Client: My target is a DUF2778 domain-containing protein from Snodgrassella: MTWTYSQRTGELKHNGRIITIGYAGRGLGYNKPEMEHLANIGPLPKGKYTIIELIESHRTTGKYSLRLLPASNNKMYGRSGFLIHGDNSKRNGTASHGCIILDLIYRKQMWKSNDRQIEVIE

My starting nanobody is: EVQLVESGGGLVQPGRSLTLSCAASGSTFSNAPMGWYRQAPGKQRELVAAIDSSGTYYADSVKGRFTISRDNAKNSIYLQMNSLRPEDTALYYCARDDEYDPDSLYWGQGTQVTVSS

Folding the sequences together gives this model.
Amino acid sequence: MTWTYSQRTGELKHNGRIITIGYAGRGLGYNKPEMEHLANIGPLPKGKYTIIELIESHRTTGKYSLRLLPASNNKMYGRSGFLIHGDNSKRNGTASHGCIILDLIYRKQMWKSNDRQIEVIE
Amino acid sequence: EVQLVESGGGLVQPGRSLTLSCAASGSTFSNAPMGWYRQAPGKQRELVAAIDSSGTYYADSVKGRFTISRDNAKNSIYLQMNSLRPEDTALYYCARDDEYDPDSLYWGQGTQVTVSS
Repeated sequence: MTWTYSQRTGELKHNGRIITIGYAGRGLGYNKPEMEHLANIGPLPKGKYTIIELIESHRTTGKYSLRLLPASNNKMYGRSGFLIHGDNSKRNGTASHGCIILDLIYRKQMWKSNDRQIEVIE
Repeated sequence: EVQLVESGGGLVQPGRSLTLSCAASGSTFSNAPMGWYRQAPGKQRELVAAIDSSGTYYADSVKGRFTISRDNAKNSIYLQMNSLRPEDTALYYCARDDEYDPDSLYWGQGTQVTVSS
């Protein structure tokens, strides 16, 4: 059983079912798979990740952030430090520098499911 | 606030070169992500090239022919366009990322590039 996240649509799926729509990347790179190599604006690169940690309080991302560990064979372009975390108070798509942005209820659902595998696709 | 002014467009023959410039004024941090879009008549605006502190991106249709570059001292980016083709004809726009609001890119007025014999 696994999660999938689409860079282009923001669709989060669990076992093929759409759970919610989030986003990754910002500005020129908002939801743009073709810009995944640009560290400041592109979404996190496609590939497989493991959810390895719940960060209950993170100084910059707030509560309930999920830390992602990329699989060793992912092409990461030297990028690292990816999380699944919440949006900012404006809820206008400005919170991401590549991390997956999802509402709190869905981050809790992901962690509590114990399904730790997520694949980021185009 | 932030203003972007493009220049360097014009009418050129196929196979020739042009350099577009975009000067930013107002308050800009160095290394803010910037890019070039183009819009041909009857088509949607498309991203042509982008640059941030970590690298560059090019649309497949321009790879190998176009080069984006940046001069932080002049708060400017450039698009060197070589081997121009009639399909490169478009209004070219400079865009700059708003670090605080990605729903709102800063846009220039555009500069026309026409490639025709």

How does it sit on the target?

Consultant: The structures and binding outcomes here are all computed predictions, and none is a measurement. Numbering is sequential along each chain, without an antibody scheme.

The nanobody covers a patch of loops. Its CDR2 lies along target E34, M35 and H37 through N40, while CDR3 meets target R26, G27 and L28, with a salt bridge from binder D97 to R26. P33 in CDR1 rests on target I41, and framework residues Y37 and L47 touch target L28 and M35, respectively.

Client: With that as the baseline, what does D98L/Y100P do in the binder's CDR3?

Consultant: Predicted affinity decreases. D98 hydrogen-bonds through its backbone to target R26, and Y100 only grazes target R26, K90 and N92. The variant has no reliable pose. Proline restricts the backbone and may reshape the loop, but either substitution could be responsible.

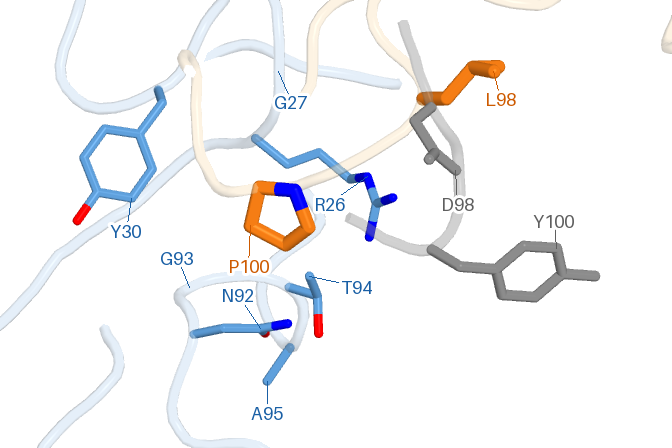
D98L/Y100P overlaid on the baseline pose near target R26, G27 and N92, with old side chains gray, new ones orange and target residues blue. These views use one predicted model apiece and draw its polar contacts as dashes; the description keeps to bonds found in a majority of the models.

Client: What about D98E alone?

Consultant: It is predicted to weaken binding. Glutamate keeps the charge, and the bond to target R26 uses the backbone, yet the binder can no longer be placed confidently. The contacts don't explain why the extra length matters.

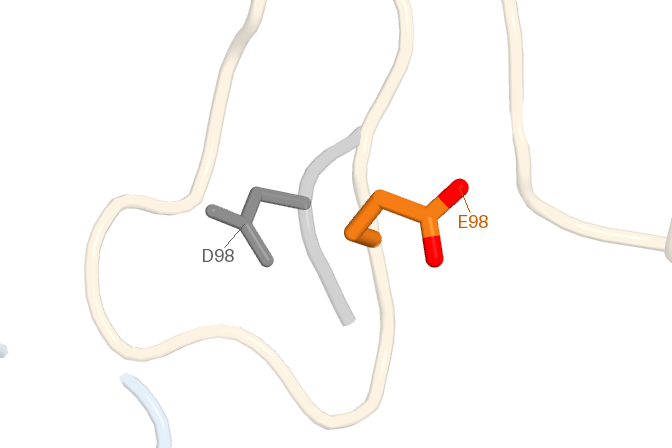
The binder's D98E substitution, with no target residue near enough to draw.

Client: And A32P/S53T?

Consultant: Predicted affinity increases, and this becomes the baseline. In CDR2, T53 keeps serine's hydrogen bond to target N40 and adds another through its backbone. Position 32 in CDR1 makes no consistent contact before or after. Both new residues are more conformationally restricted and may steady their loops, though their contributions can't be separated.

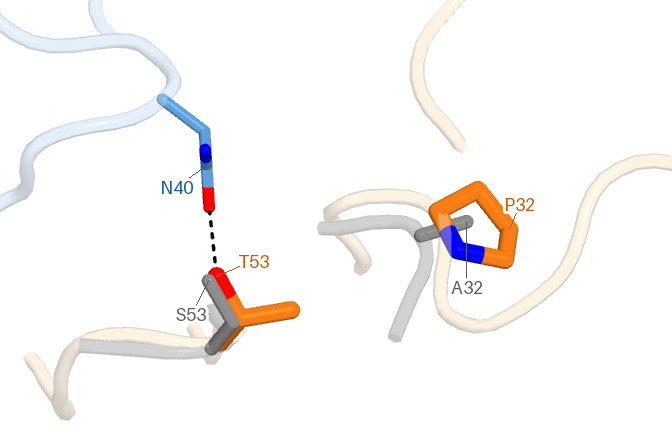
A32P/S53T, shown with target N40.

Client: How does D52F/T53G fare?

Consultant: It is predicted to be strongly deleterious. D52 lies against target L38 and N40 and hydrogen-bonds to the N40 backbone, while T53 also bonds to N40. No dependable pose remains, plausibly because neither phenylalanine nor glycine offers side-chain hydrogen bonds.

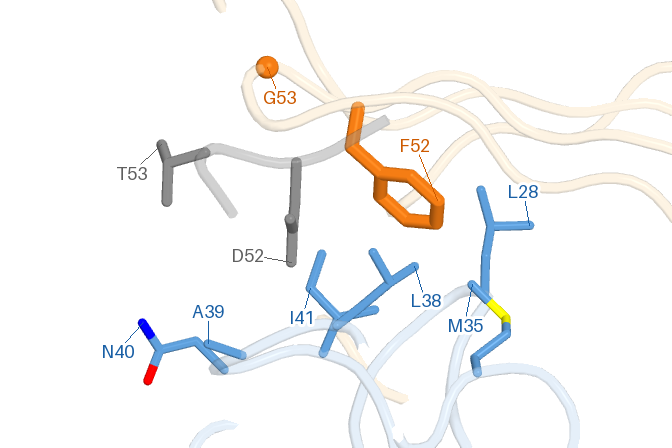
D52F/T53G beside target L38, A39 and N40.

Client: What happens with L105D in CDR3?

Consultant: Predicted affinity decreases sharply. L105 nestles against target G27 and L28, whereas the variant has no convincing placement. A carboxylate is probably costly to strip of water against that nonpolar surface.

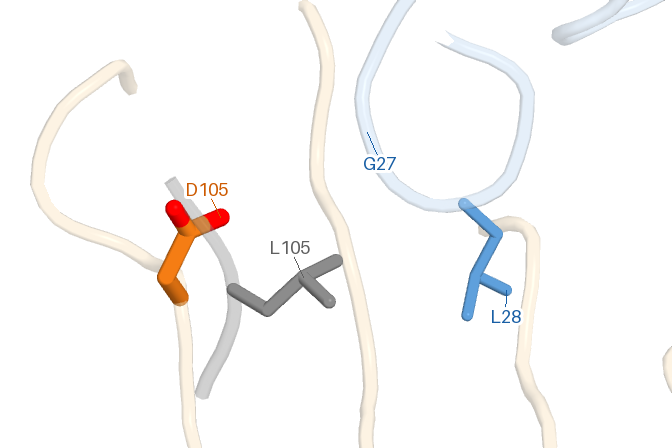
L105D overlaid on the baseline pose at target G27 and L28.

Client: And P33F/D52M?

Consultant: The pair is predicted to weaken binding greatly. P33 contacts target I41 and D52 bonds to the target N40 backbone, but the variant's pose is uncertain. Phenylalanine may crowd the interface, and methionine is a poor hydrogen-bond partner, so either could contribute.

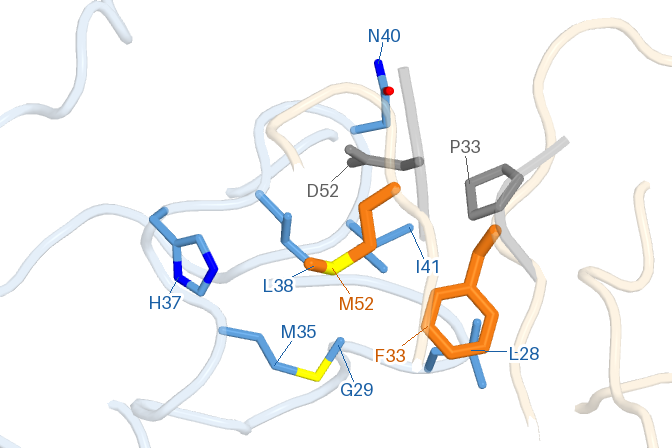
P33F/D52M overlaid on the baseline pose near target L38, N40 and I41.

Client: What does D97E do?

Consultant: Predicted affinity decreases steeply. D97 forms the salt bridge with target R26, and with glutamate no trustworthy pose emerges. Since the charge is unchanged, the likely issue is reach: one more methylene may put the carboxylate out of position.

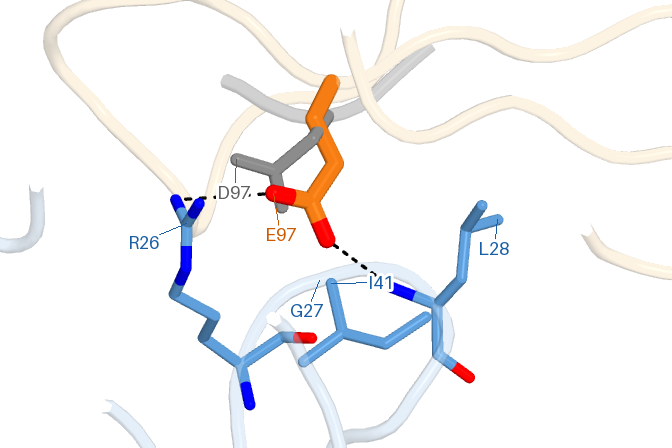
D97E with target R26, G27, L28 and I41.

Client: How about G35D in the binder's CDR1?

Consultant: It is predicted to be highly deleterious. Glycine only brushes target L28, and the aspartate variant can't be placed reliably. A light contact need not mean spare room, and this substitution may force both bulk and charge against a leucine.

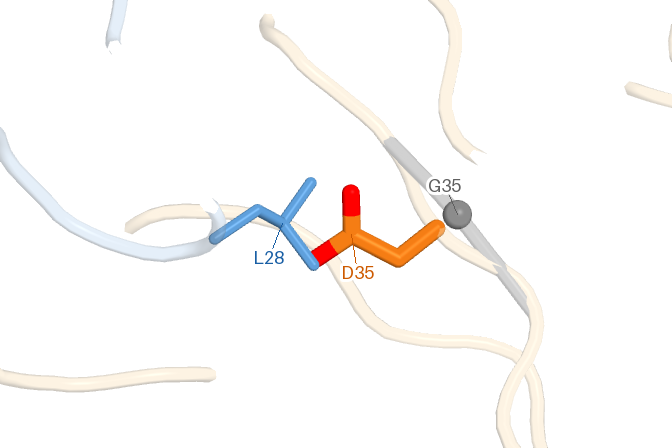
G35D overlaid on the baseline pose beside target L28.

Client: And T56V/S104I?

Consultant: That is predicted to weaken binding. T56 in CDR2 makes a backbone hydrogen bond to target H37, and S104 in CDR3 skims target G27. The variant lacks a clear pose. Both substitutions trade a hydroxyl for hydrocarbon, but the contacts don't reveal which matters.

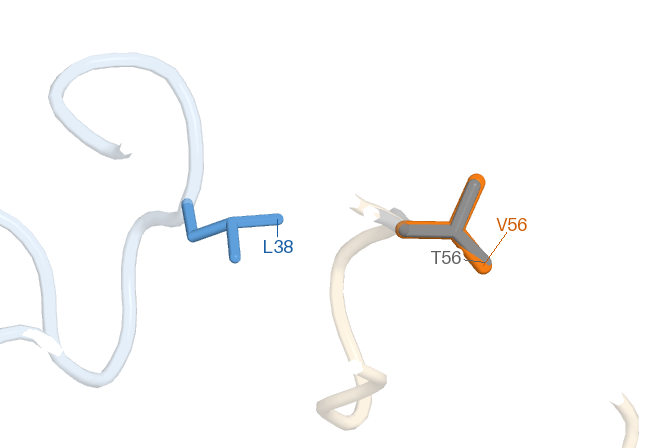
T56V next to target L38.

Client: What about G35M/P102H?

Consultant: Predicted affinity decreases greatly. In the baseline, P102 sits against target Y23 and R26 and shares a backbone-to-backbone hydrogen bond with G27, while binder G35 lies at the edge of target L28. The variant has no credible placement, perhaps because one or both larger side chains don't fit.

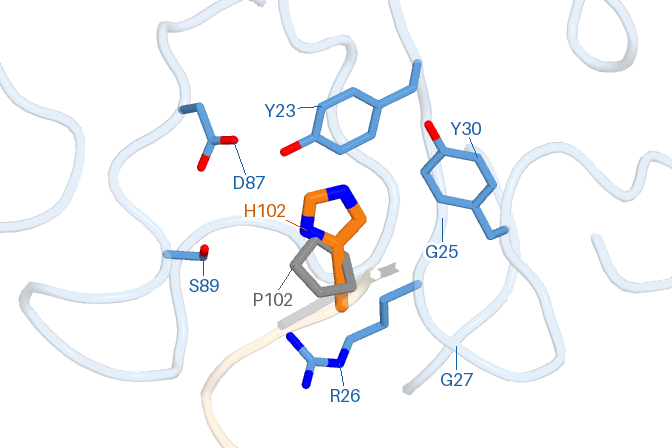
P102H overlaid on the baseline pose near target Y23, R26 and G27.

Client: How does D52E/S54D compare?

Consultant: It is predicted to be strongly deleterious. D52 and S54 hydrogen-bond to the target backbone at N40 and A39, respectively, and the variant's pose is unresolved. Lengthening one acid and adding another nearby may upset that geometry or cause repulsion within CDR2.

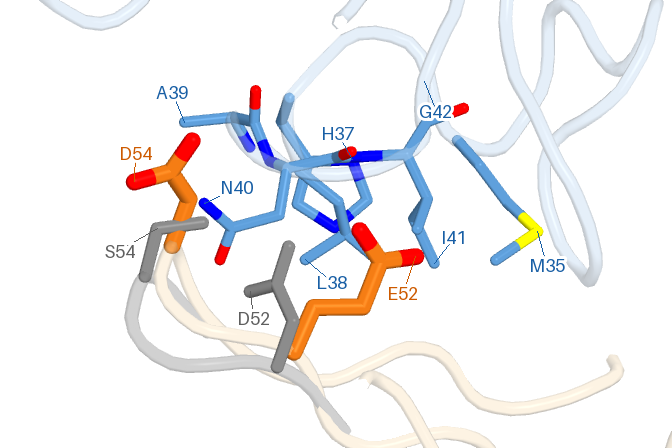
D52E/S54D overlaid on the baseline pose along target L38, A39 and N40.

Client: And D52G/Y57I?

Consultant: There is a large decrease in predicted affinity. Glycine removes the side chain that meets target L38 and N40, and isoleucine replaces the ring lying on target E34 and M35. No reliable pose remains, and either loss could account for that.

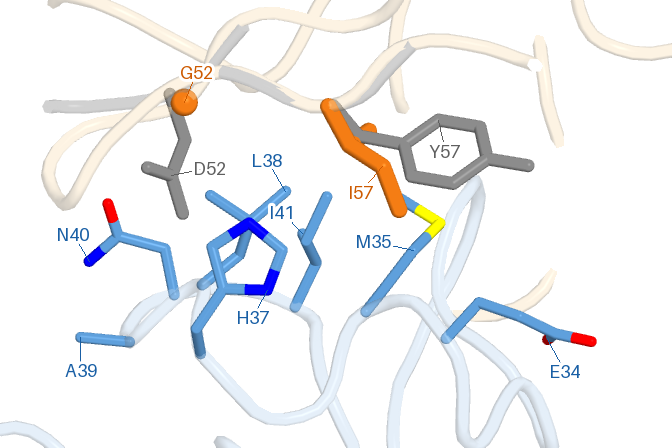
D52G/Y57I overlaid on the baseline pose near target E34, M35, L38 and N40.

Client: What does D52G do by itself?

Consultant: It too is predicted to weaken binding greatly, again without a dependable pose. Losing aspartate's fit against target L38 and its bond to the N40 backbone thus appears sufficient, even with binder Y57 intact. The effect of Y57I remains unknown.

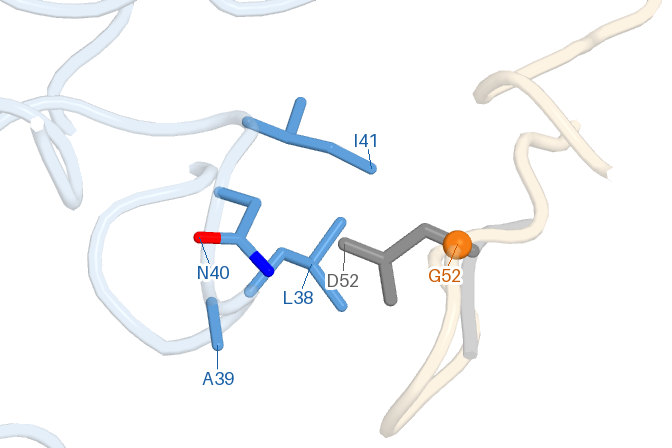
D52G facing target L38, A39, N40 and I41.

Client: What about D98N?

Consultant: It is predicted to be beneficial and joins the baseline. Asparagine keeps the backbone hydrogen bond to target R26, so the contacts don't explain the gain. Perhaps it helps to remove a charge from this acidic loop while keeping aspartate's size, neither of which glutamate does.

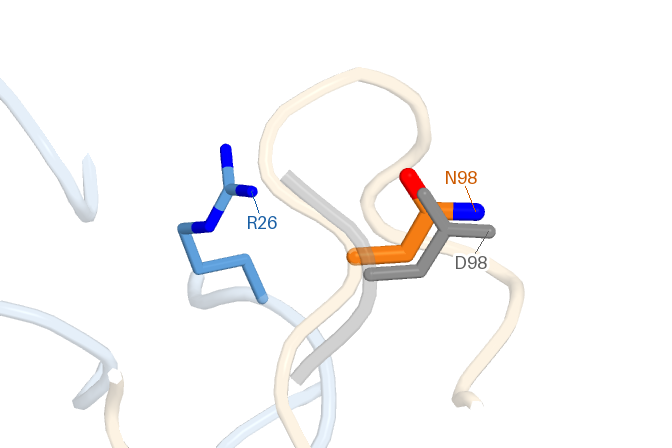
D98N beside target R26.

Client: And D103T?

Consultant: Predicted affinity increases, so this is carried forward too. D103 both touches and hydrogen-bonds to target Y30, while threonine keeps only the packing. Elsewhere, binder S54 gains packing against target A39. A neutral side chain may suit the aromatic ring well enough to outweigh the lost bond.

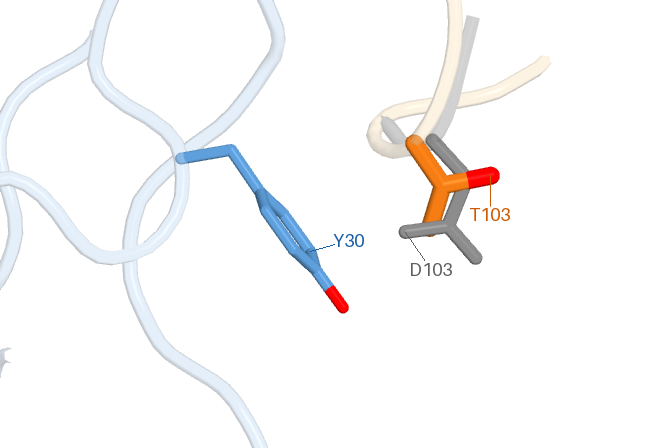
D103T beside target Y30.

Client: How does M34W/N98Q fare?

Consultant: It is predicted to weaken binding substantially. Binder position 34 grazes target L28 before and after, Q98 retains the backbone bond to target R26, and binder E99 gains one to R26 as well. These contacts don't account for the drop. Tryptophan might disturb the nanobody's own packing, or glutamine might be too long.

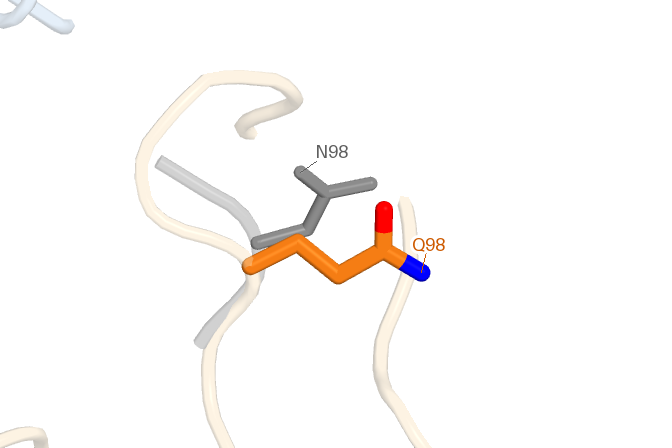
The binder's N98Q substitution, with no target residue near enough to draw.

Client: And P102L?

Consultant: Predicted affinity decreases, so proline stays. Leucine preserves the contact with target R26 and the backbone bond with G27, but loses the packing against Y23. Proline's compact ring probably fits that spot better and may also hold CDR3 in shape.

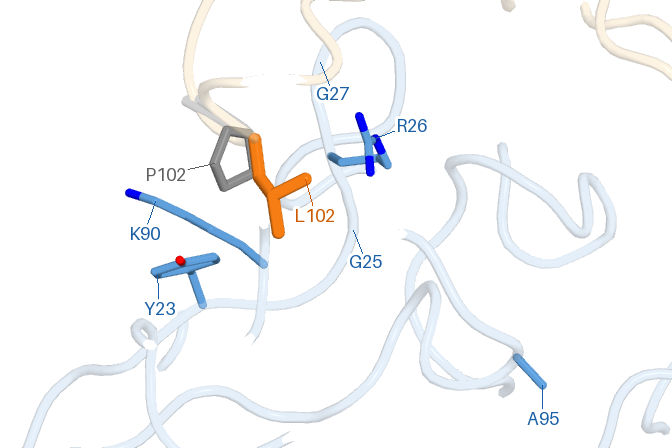
P102L among target Y23, R26 and G27.

Client: Which design comes out best overall?

Consultant: The one carrying A32P/S53T/D98N/D103T. Its predicted affinity is far higher than the starting design's, and its interface is modelled with moderate confidence.

Its sequence is: EVQLVESGGGLVQPGRSLTLSCAASGSTFSNPPMGWYRQAPGKQRELVAAIDTSGTYYADSVKGRFTISRDNAKNSIYLQMNSLRPEDTALYYCARDNEYDPTSLYWGQGTQVTVSS

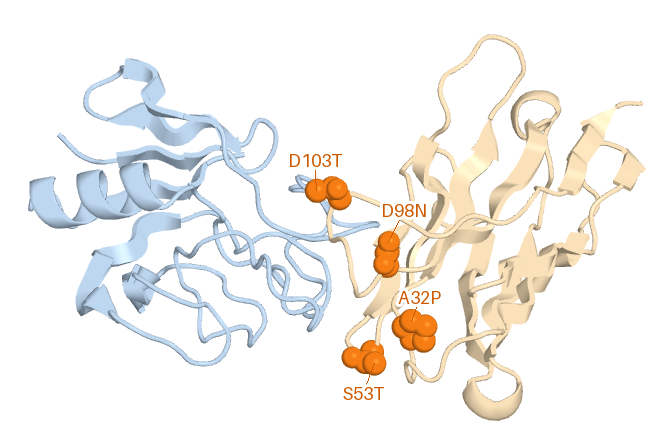
The whole final complex, with the target pale blue, the binder pale orange and the A32P/S53T/D98N/D103T side chains as orange spheres.

Client: So what does this target want from a binder?

Consultant: The predictions favor short polar side chains in CDR2, with D52, T53 and S54 hydrogen-bonding to target A39 and N40. In CDR3 they favor aspartate at 97 for target R26, asparagine at 98, proline at 102 against target Y23, threonine at 103 against target Y30, and nonpolar L105 on target G27 and L28. Binder P33, Y37, L47 and Y57 supply further packing, although no variant isolates their roles.

They argue against putting acids beside target L28, stripping the side chain from binder position 52, and lengthening the acids at binder positions 97 and 98. Bulky residues at binder positions 33 to 35 also look risky, though that evidence comes only from paired substitutions. On these loops, keeping a residue's charge is not enough to preserve predicted affinity, because its length and shape matter too.